The target was a contractile injection system protein of the VgrG/Pvc8 family, from Pseudomonas.

Target sequence: MPSQSELRYSFQPLVGKAAFEVVSFSLVEAVSQPFTLTLELVSYQSDIDFAQLLDQPVLFTVWRGERPLRYVHGLVSSFSQDETGFHRTRYKALVEPQLARAKLRSNWRIFQQKTVPQILELMLKRQGITQYEIGSVLDHQVREFCVQAGETDLDFLARLAAEADKTYRSAVHPKL

The starting binder was a minibinder of three helices: SKKERDEYGDEIASFFFEVYADELAKKNPELLQEAMEEMKKILKEYRETGNAEKFQKNLLRLFRELLDR

Predicted complex (target, then binder):
């Protein structure tokens, strides 16, 4: 029997205006493999345009009360319409993580509340580099937002290091 | 916890930004700047209230409105 602390689920497309309720889901995760999220959904909308969902981003959230216990985001890789009920239509969706590909390396990232050394460490860890030294001359100012703006990781790191060097020189040699 | 709230907020906001940023920048670079300023306000409200559902809805509304300009 459900209680006030019973789990509830939401499935939110970021593109289009389709609205769904989650009937059931299966989340398969493995340490060495990307997740697969399979969902059974219902909607009052019986004329959903599949093009607005296929290969588009979605956010799946597991709630306990108002607390988001778990959240998974990815792309809809499969979407199909099942039977139409009395007032609602059933749908099936498959969600997979967005995988980085060489030909799709438009790297837009945002780092929040991070210093330059923290951002450099995060980027190095993503590349699997664990033996490194971050110099003491780098800027330690917390940046509320730092954006990788459609540039390669290498170009971003070079630009960030150059900005940190300029910040250091500004602190030592006051601007005219 | 406060740590969990901050981590959730940062991850979801980054996800929304990264979904829409390229299209906003191509449309008008000033829209990207406005998105960042408005995201700051939405994140601050979430961190103060803990209302994660409103937070998700506000992010979705923000980016959809900016793209409609």
């Amino acid at each position: 029997m459900p209680s006030q602390s019973e789990l509830r689920y939401s499935f939110q497309p970021l593109v289009g205006k389709a609205a769904f309720e989650v009937v059931s889901f299966s989340l398969v995760e493995a340490v060495s493999q990307p997740f697969t999220l399979t969902l059974e959904l219902v909607s009052y909308q019986s004329d959903i345009d599949f093009a607005q969902l296929l290969d588009q981003p979605v956010l799946f959230t597991v709630w306990r009360g108002e607390r988001p216990l778990r959240y998974v985001h990815g792309l809809v890789s499969s979407f199909s319409q099942d039977e139409t009920g009395f007032h609602r239509t059933r749908y099936k969706a498959l969600v997979e993580p967005q995988l980085a590909r060489a030909k799709l390396r438009s790297n837009w990232r945002i780092f929040q509340q991070k210093t330059v050394p923290q951002i450099l460490e995060l980027m190095l860890k993503r590349q699997g580099i664990t033996q490194y030294e971050i110099g003491s001359v780098l800027d330690h100012q917390v940046r509320e937002f730092c954006v990788q703006a459609g540039e390669t990781d290498l170009d971003f790191l070079a630009r960030l290091a150059a900005e940190a060097d300029k910040t250091y020189r500004s602190a030592v040699h006051p601007k005219l | 916890s406060k740590k969990e709230r901050d981590e959730y907020g940062d991850e979801i906001a980054s996800f929304f930004f990264e979904v829409y940023a390229d299209e906003l920048a191509k449309k008008n670079p000033e829209l990207l700047q406005e998105a960042m300023e408005e995201m700051k306000k939405i994140l601050k409200e979430y961190r103060e209230t803990g209302n994660a559902e409103k937070f998700q809805k506000n992010l979705l509304r923000l980016f959809r409105e900016l793209l409609d300009r």

Its first and third helices lay across a face of the target's strands, including P57, L59, T61, W63, Y71 and H73, edged by a loop carrying L14. Its first and second helices also reached the target's W108, Q112 and F145. All structures here were modelled, so every effect on binding is a prediction, not a measurement.

## Design 1: positions 43 and 47

The mutations were L to Q at position 43 and R to E at 47, in the second helix. L43 had packed against the target's F145, while R47 grazed its Q112 and Q113. Here the pair sharply lowered predicted binding, leaving no reliable pose. Lost hydrophobic packing or the reversed charge could have been responsible.

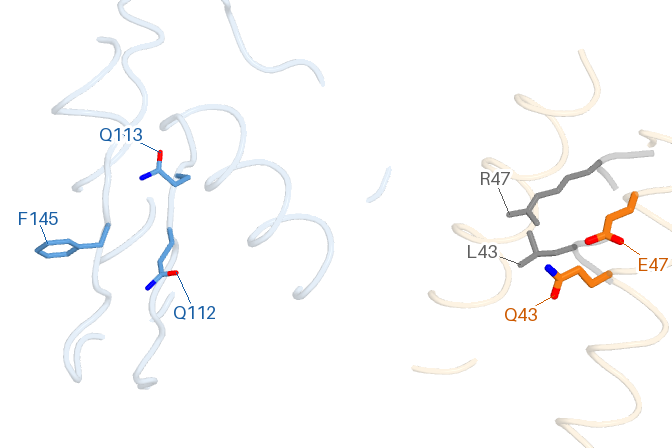
L to Q at 43 and R to E at 47 near the target's Q112, Q113 and F145, with old side chains gray, new ones orange and target residues blue. Dashes in these pictures mark polar contacts in a single prediction; the description keeps to bonds found in a majority of the models.

## Design 2: positions 12 and 13

In the first helix came I to V at position 12 and A to V at 13. I12 had rested on the target's L59 and Y71, and A13 brushed its Q112. Under these mutations, predicted binding was worse. V13 still brushed Q112, but V12 had no stable contact, suggesting that valine was too short to reach the strands.

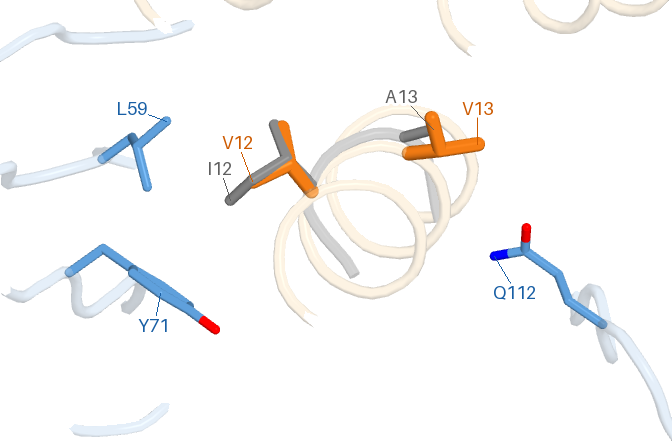
I to V at 12 and A to V at 13, with the target's L59, Y71 and Q112.

## Design 3: positions 13 and 15

This design combined A to Q at position 13, beside the target's Q112, with F to H at 15. F15 had nestled among the target's L14, P57, V58 and H73. With this pair, modelled binding got much worse, and the binder could not be placed confidently. A smaller, polar ring probably suited that largely hydrophobic patch poorly, though the binder's Q13 may have contributed.

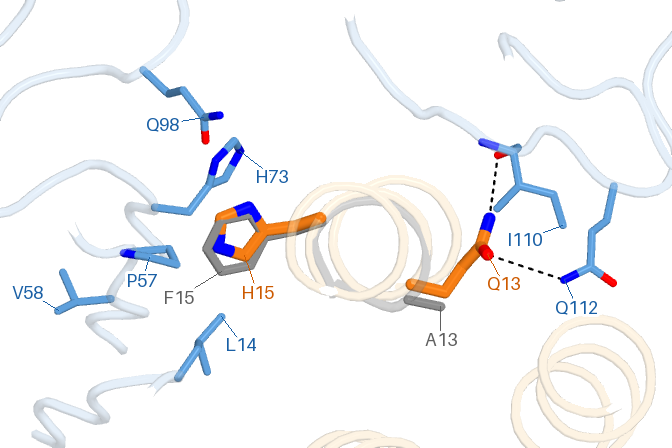
F to H at 15 and A to Q at 13, with the target's L14, P57, V58, H73 and Q112.

## Design 4: positions 16 and 19

The mutations were F to Q at position 16 and V to Y at 19. Both old residues had covered the target's L14, and V19 also met its P57. Here expected binding fell steeply, with no dependable pose. Glutamine may have covered the leucine poorly, or tyrosine may have crowded it.

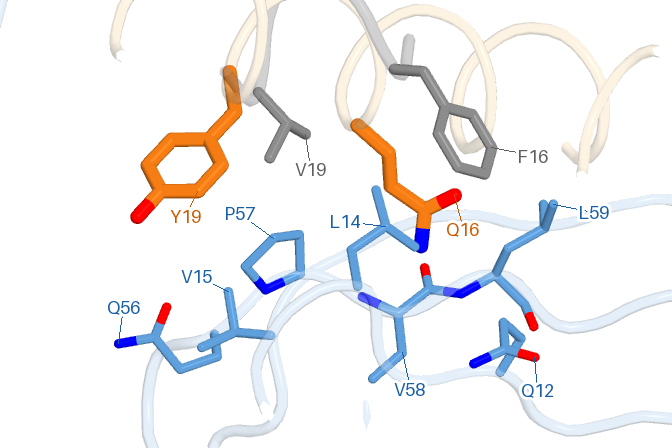
V to Y at 19 and F to Q at 16, overlaid on the earlier pose near the target's L14, P57 and L59.

## Design 5: positions 12 and 20

I to V at position 12, over the target's L59 and Y71, returned with Y to F at 20. Y20 had packed against the target's L14 and hydrogen-bonded to its backbone. Under this pair, computed binding was weaker. F20 kept the packing but, lacking a hydroxyl, lost the bond, and V12 only skimmed L59. Either loss could explain the decline.

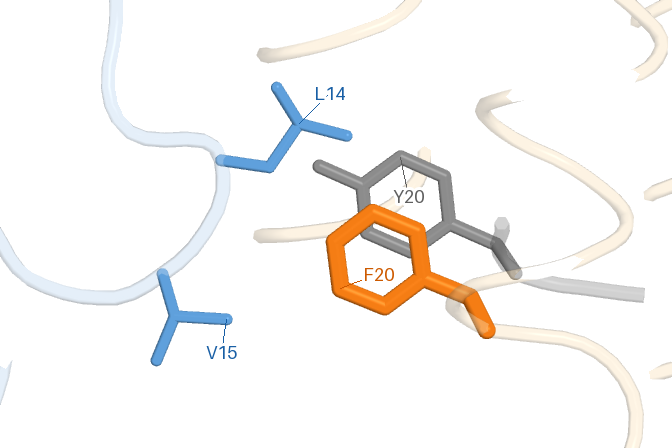
Y to F at 20, beside the target's L14 and V15.

## Design 6: positions 15 and 16

F to Y was made at both positions 15 and 16, where the rings had shared the target's L14 and F15 also touched its P57, V58 and H73. With the added hydroxyls, predicted binding got worse. Y15 kept its neighbours and gained hydrogen bonds to the backbone of the target's V58 and G74, while Y16 added its L59. Elsewhere, the binder's K40 lost a salt bridge to the target's E144. The new bonds may not have repaid the cost of stripping water from the hydroxyls.

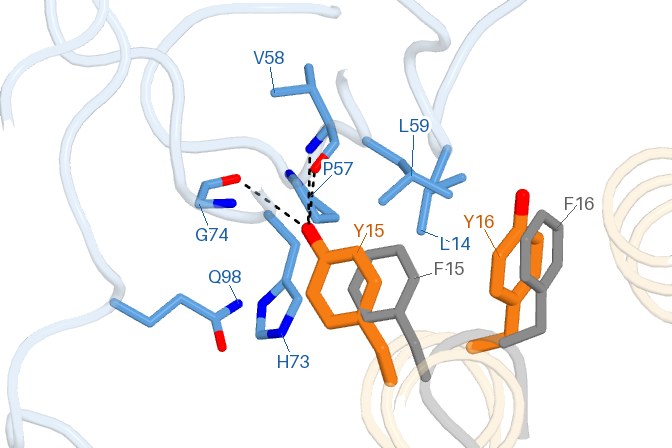
F to Y at 15 and 16, with the target's L14, P57, V58, L59, H73 and G74.

## Design 7: positions 7, 11, 13 and 14

The mutations were E to D at position 7, E to S at 11, A to I at 13 and S to A at 14. E11 had lain against the target's Y71 and hydrogen-bonded to its H73. S14 had bonded to the target's Q112, which A13 brushed, and E7 had no lasting contact. Here the set lowered predicted binding. S11 still met Y71 and I13 packed on Q112, but both hydrogen bonds were gone, a plausible cause.

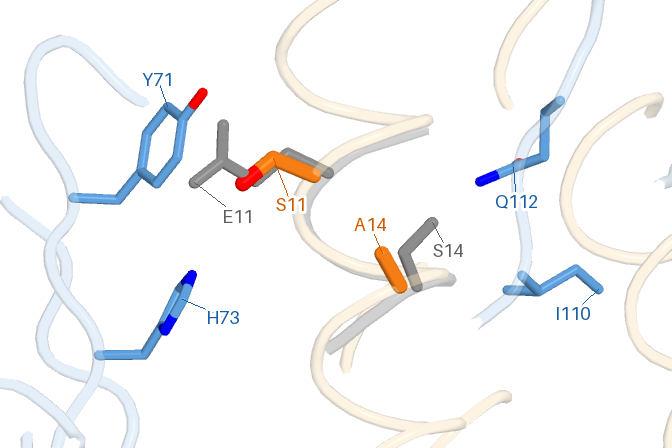
E to S at 11 and S to A at 14, with the target's Y71, H73, I110 and Q112.

## Design 8: positions 11 and 12

E to D at position 11 came with I to R at 12. The old pair had covered the target's L59 and Y71 and bonded to its H73. Under these mutations, modelled binding was far worse, and no convincing pose emerged. Aspartate may have fallen short of H73, and arginine would have brought charge onto a hydrophobic surface.

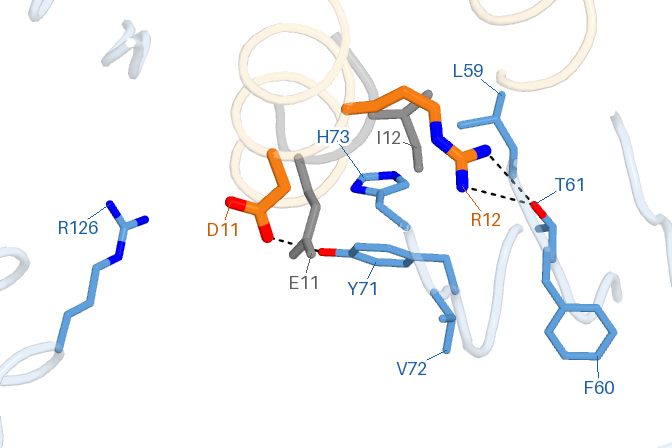
I to R at 12 and E to D at 11, with the target's L59, T61, Y71 and H73.

## Design 9: positions 7 and 15

The mutations were E to A at position 7, which had no stable partner, and F to Q at 15, in the patch around the target's L14 and P57. For this pair, expected binding got much worse, without a trustworthy pose. Replacing the well-packed ring with a polar amide was the likelier cause.

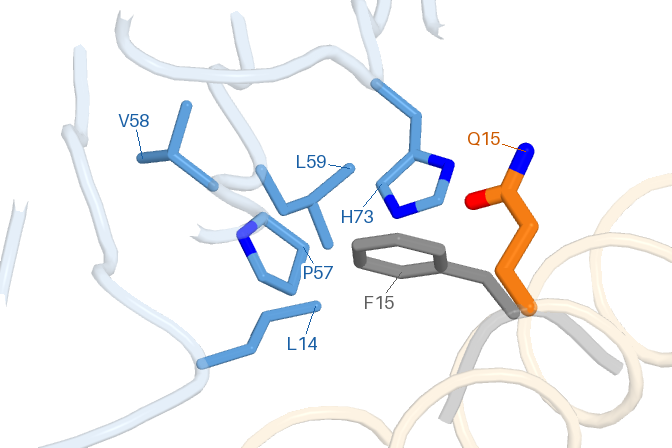
F to Q at 15, among the target's L14, P57, V58, L59 and H73.

## Design 10: positions 18 and 28

E to H at position 18 was paired with N to D at 28. E18 had leaned on the target's W108 and R109, whereas N28, in a loop, had no regular partner. Here the pair raised predicted binding, and both mutations were carried forward in the new running best. Neither new residue held a steady contact. The pose shifted, with the binder's F17 leaving the target's I110 and V147, and its A21 leaving W108. The contacts did not explain the gain.

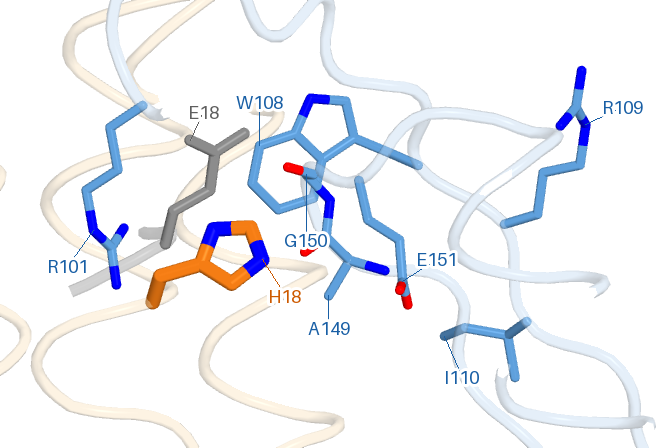
E to H at 18, near the target's W108, R109 and I110.

## Design 11: positions 7, 11, 15 and 52

The new running best received E to D at position 7, E to T at 11, F to L at 15 and A to G at 52. E7 had grazed the target's Y71 and R105, E11 held its Y71 and H73, F15 filled the patch by its L14, and A52 sat on its W63 and P68. Under this set, computed binding was far weaker, with no reliable pose. Shortening the side chains at 11 and 15 probably hurt, though neither change was isolated.

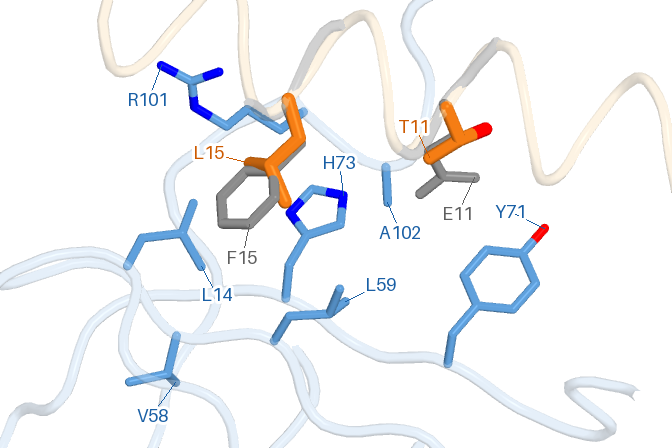
F to L at 15 and E to T at 11, overlaid on the earlier pose near the target's L14, V58, Y71 and H73.

## Design 12: positions 8, 11, 17 and 52

The mutations were Y to P at position 8, E to Y at 11, F to L at 17 and A to D at 52. Y8 had packed against the target's P68 and Y71, E11 its Y71 and H73, F17 its W108 and A149, and A52 its W63 and P68. With these, predicted binding got much worse, and placement was uncertain. Among several possible causes, proline removed an aromatic contact and probably distorted the first helix.

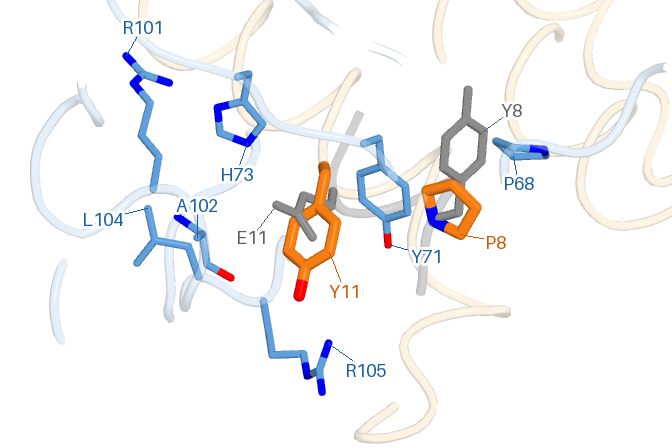
E to Y at 11 and Y to P at 8, overlaid on the earlier pose near the target's P68, Y71 and H73.

## Design 13: positions 5, 6, 18 and 51

This design made R to Q at position 5, D to R at 6, H to D at 18 and N to K at 51. Of the old residues, only N51 had lightly touched the target, at E66. Here modelled binding rose, and all four mutations entered the running best. The pose shifted, with D18 brushing the target's W108 and R109, and K51 its E66. Opposite charges may have helped at both places, but such light contacts left the cause unclear.

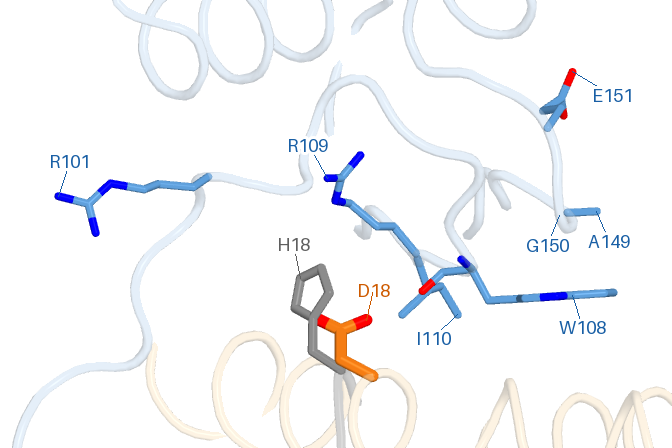
H to D at 18, near the target's W108, R109 and I110.

## Design 14: positions 43 and 64

L to Y at position 43 accompanied R to F at 64. L43 by now only grazed the target's Q112, while R64, in the third helix, hydrogen-bonded to the backbone of its P13 and G16. Under this pair, expected binding was much worse. The pose moved, Y43 found no stable partner, and F64 packed against the target's L14 and G16. Packing apparently could not replace hydrogen bonding to that loop.

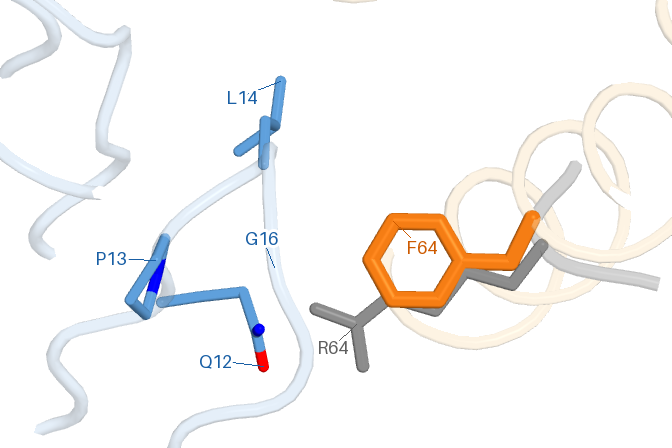
R to F at 64, with the target's Q12, P13, L14 and G16.

## Design 15: positions 52 and 64

The mutations were A to G at position 52, which had rested on the target's W63 and P68, and R to H at 64, which had bonded to its P13 and G16. With this pair, predicted binding got better, and both joined the running best. G52 made a backbone-to-backbone hydrogen bond with the target's E66, against which the binder's K51 now packed. H64 bonded to the backbone of the target's L14. Losing the methyl may have let the backbones approach while histidine kept a polar hold on the loop. Glycine had also been in design 11, so its value may depend on context.

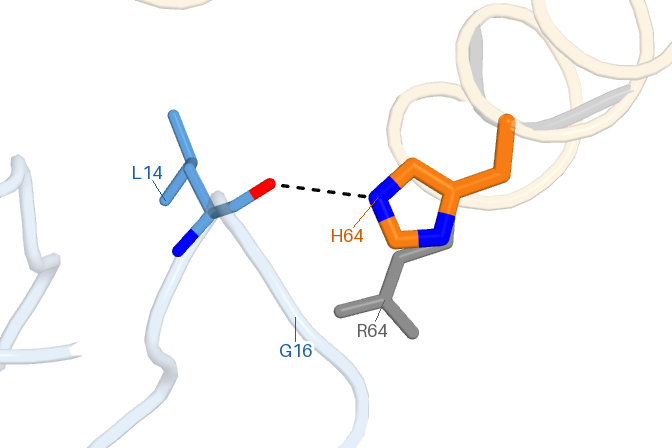
R to H at 64 by the target's L14 and G16, with the old binder overlaid on the new pose.

## Design 16: positions 7, 11, 16 and 22

The mutations were E to F at position 7, E to W at 11, F to W at 16 and D to H at 22. E7 had skimmed the target's Y71, E11 held its Y71 and H73, F16 covered its L14 and L59, and D22 had no steady contact. Here the set greatly lowered computed binding, leaving no credible pose. The bulky rings may have overfilled the interface.

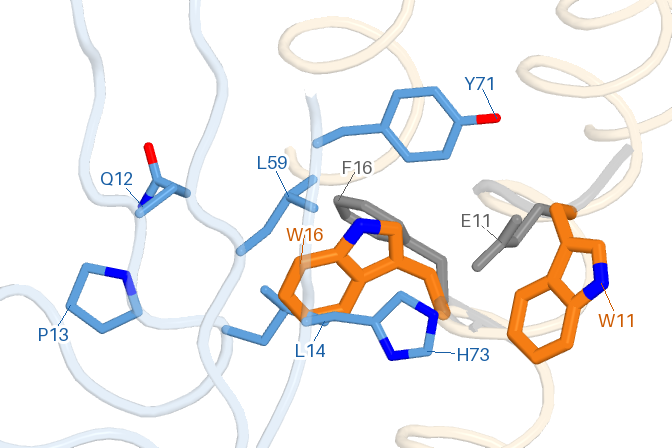
E to W at 11 and F to W at 16, overlaid on the earlier pose near the target's L14, L59, Y71 and H73.

## Design 17: positions 11 and 64

E to P at position 11 was combined with H to I at 64. The old residues had hydrogen-bonded to the target's H73 and L14 backbone, respectively. Under these mutations, predicted binding was far worse. In a shifted pose, P11 only brushed H73, I64 had no stable contact, and the binder's F15 lost the target's V58. Neither new side chain could hydrogen-bond, and proline probably strained the helix.

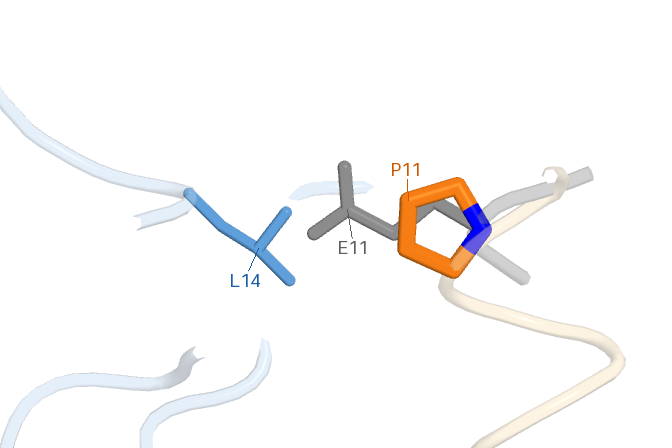
E to P at 11, with the target's L14 drawn and the old binder overlaid on the new pose.

## Design 18: positions 32 and 56

The mutations were L to Y at position 32, by now without a steady contact, and Q to E at 56. The binder's Q56 had packed against the target's L59 and W63 and hydrogen-bonded to its T61. With this pair, modelled binding stayed about where it was, and neither was kept. Although the pose shifted, E56 preserved those contacts, probably because it shares glutamine's shape and can also accept a hydrogen bond. Y32 gained no stable partner.

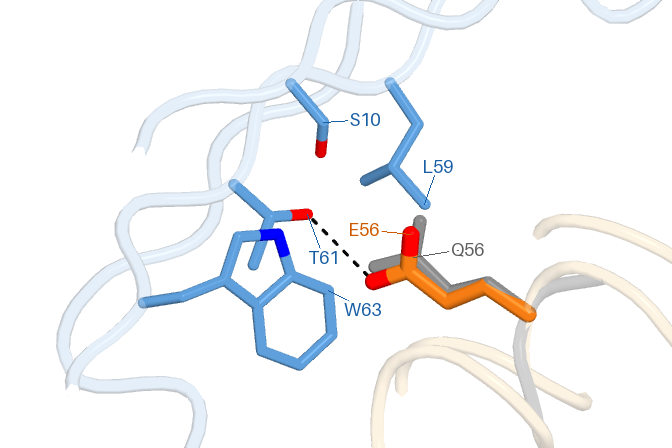
Q to E at 56 by the target's L59, T61 and W63, with the old binder overlaid on the new pose.

## The overall best and what the target wants

Design 15 was the overall best, with a confidently modelled interface and far better predicted binding than the start. It carried Q5, R6, D18, D28, K51, G52 and H64.

Final sequence: SKKEQREYGDEIASFFFDVYADELAKKDPELLQEAMEEMKKILKEYRETGKGEKFQKNLLRLFHELLDR

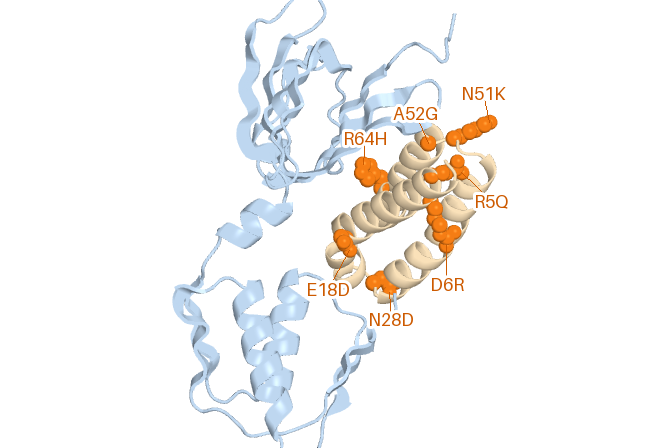
The final complex, with the target pale blue, the binder pale orange and side chains differing from the start as orange spheres.

The predictions favored a hydrophobic centre on the binder's first helix: phenylalanines at 15 and 16, isoleucine at 12 and valine at 19, together covering the target's L14, P57, V58 and L59. The binder's Y8 extended this packing to the target's P68 and Y71. The starting contacts around the target's W108, Q112 and F145 proved dispensable in the models.

Around that centre, the models favored polar groups with the right reach: glutamate at 11 for the target's H73, tyrosine at 20 and histidine at 64 for its L14 backbone, and glutamine or glutamate at 56 for its T61. Glycine at 52 and lysine at 51 suited the target's E66 loop. The binder's E4 and E53, never varied, formed salt bridges with the target's R67 and R8.

The predictions argued against replacing E11 or F15, shortening I12, putting polar groups or larger rings into the centre, placing proline in the first helix, and using a purely hydrophobic residue at 64. Since mutations always came in groups, each of these preferences remains an inference.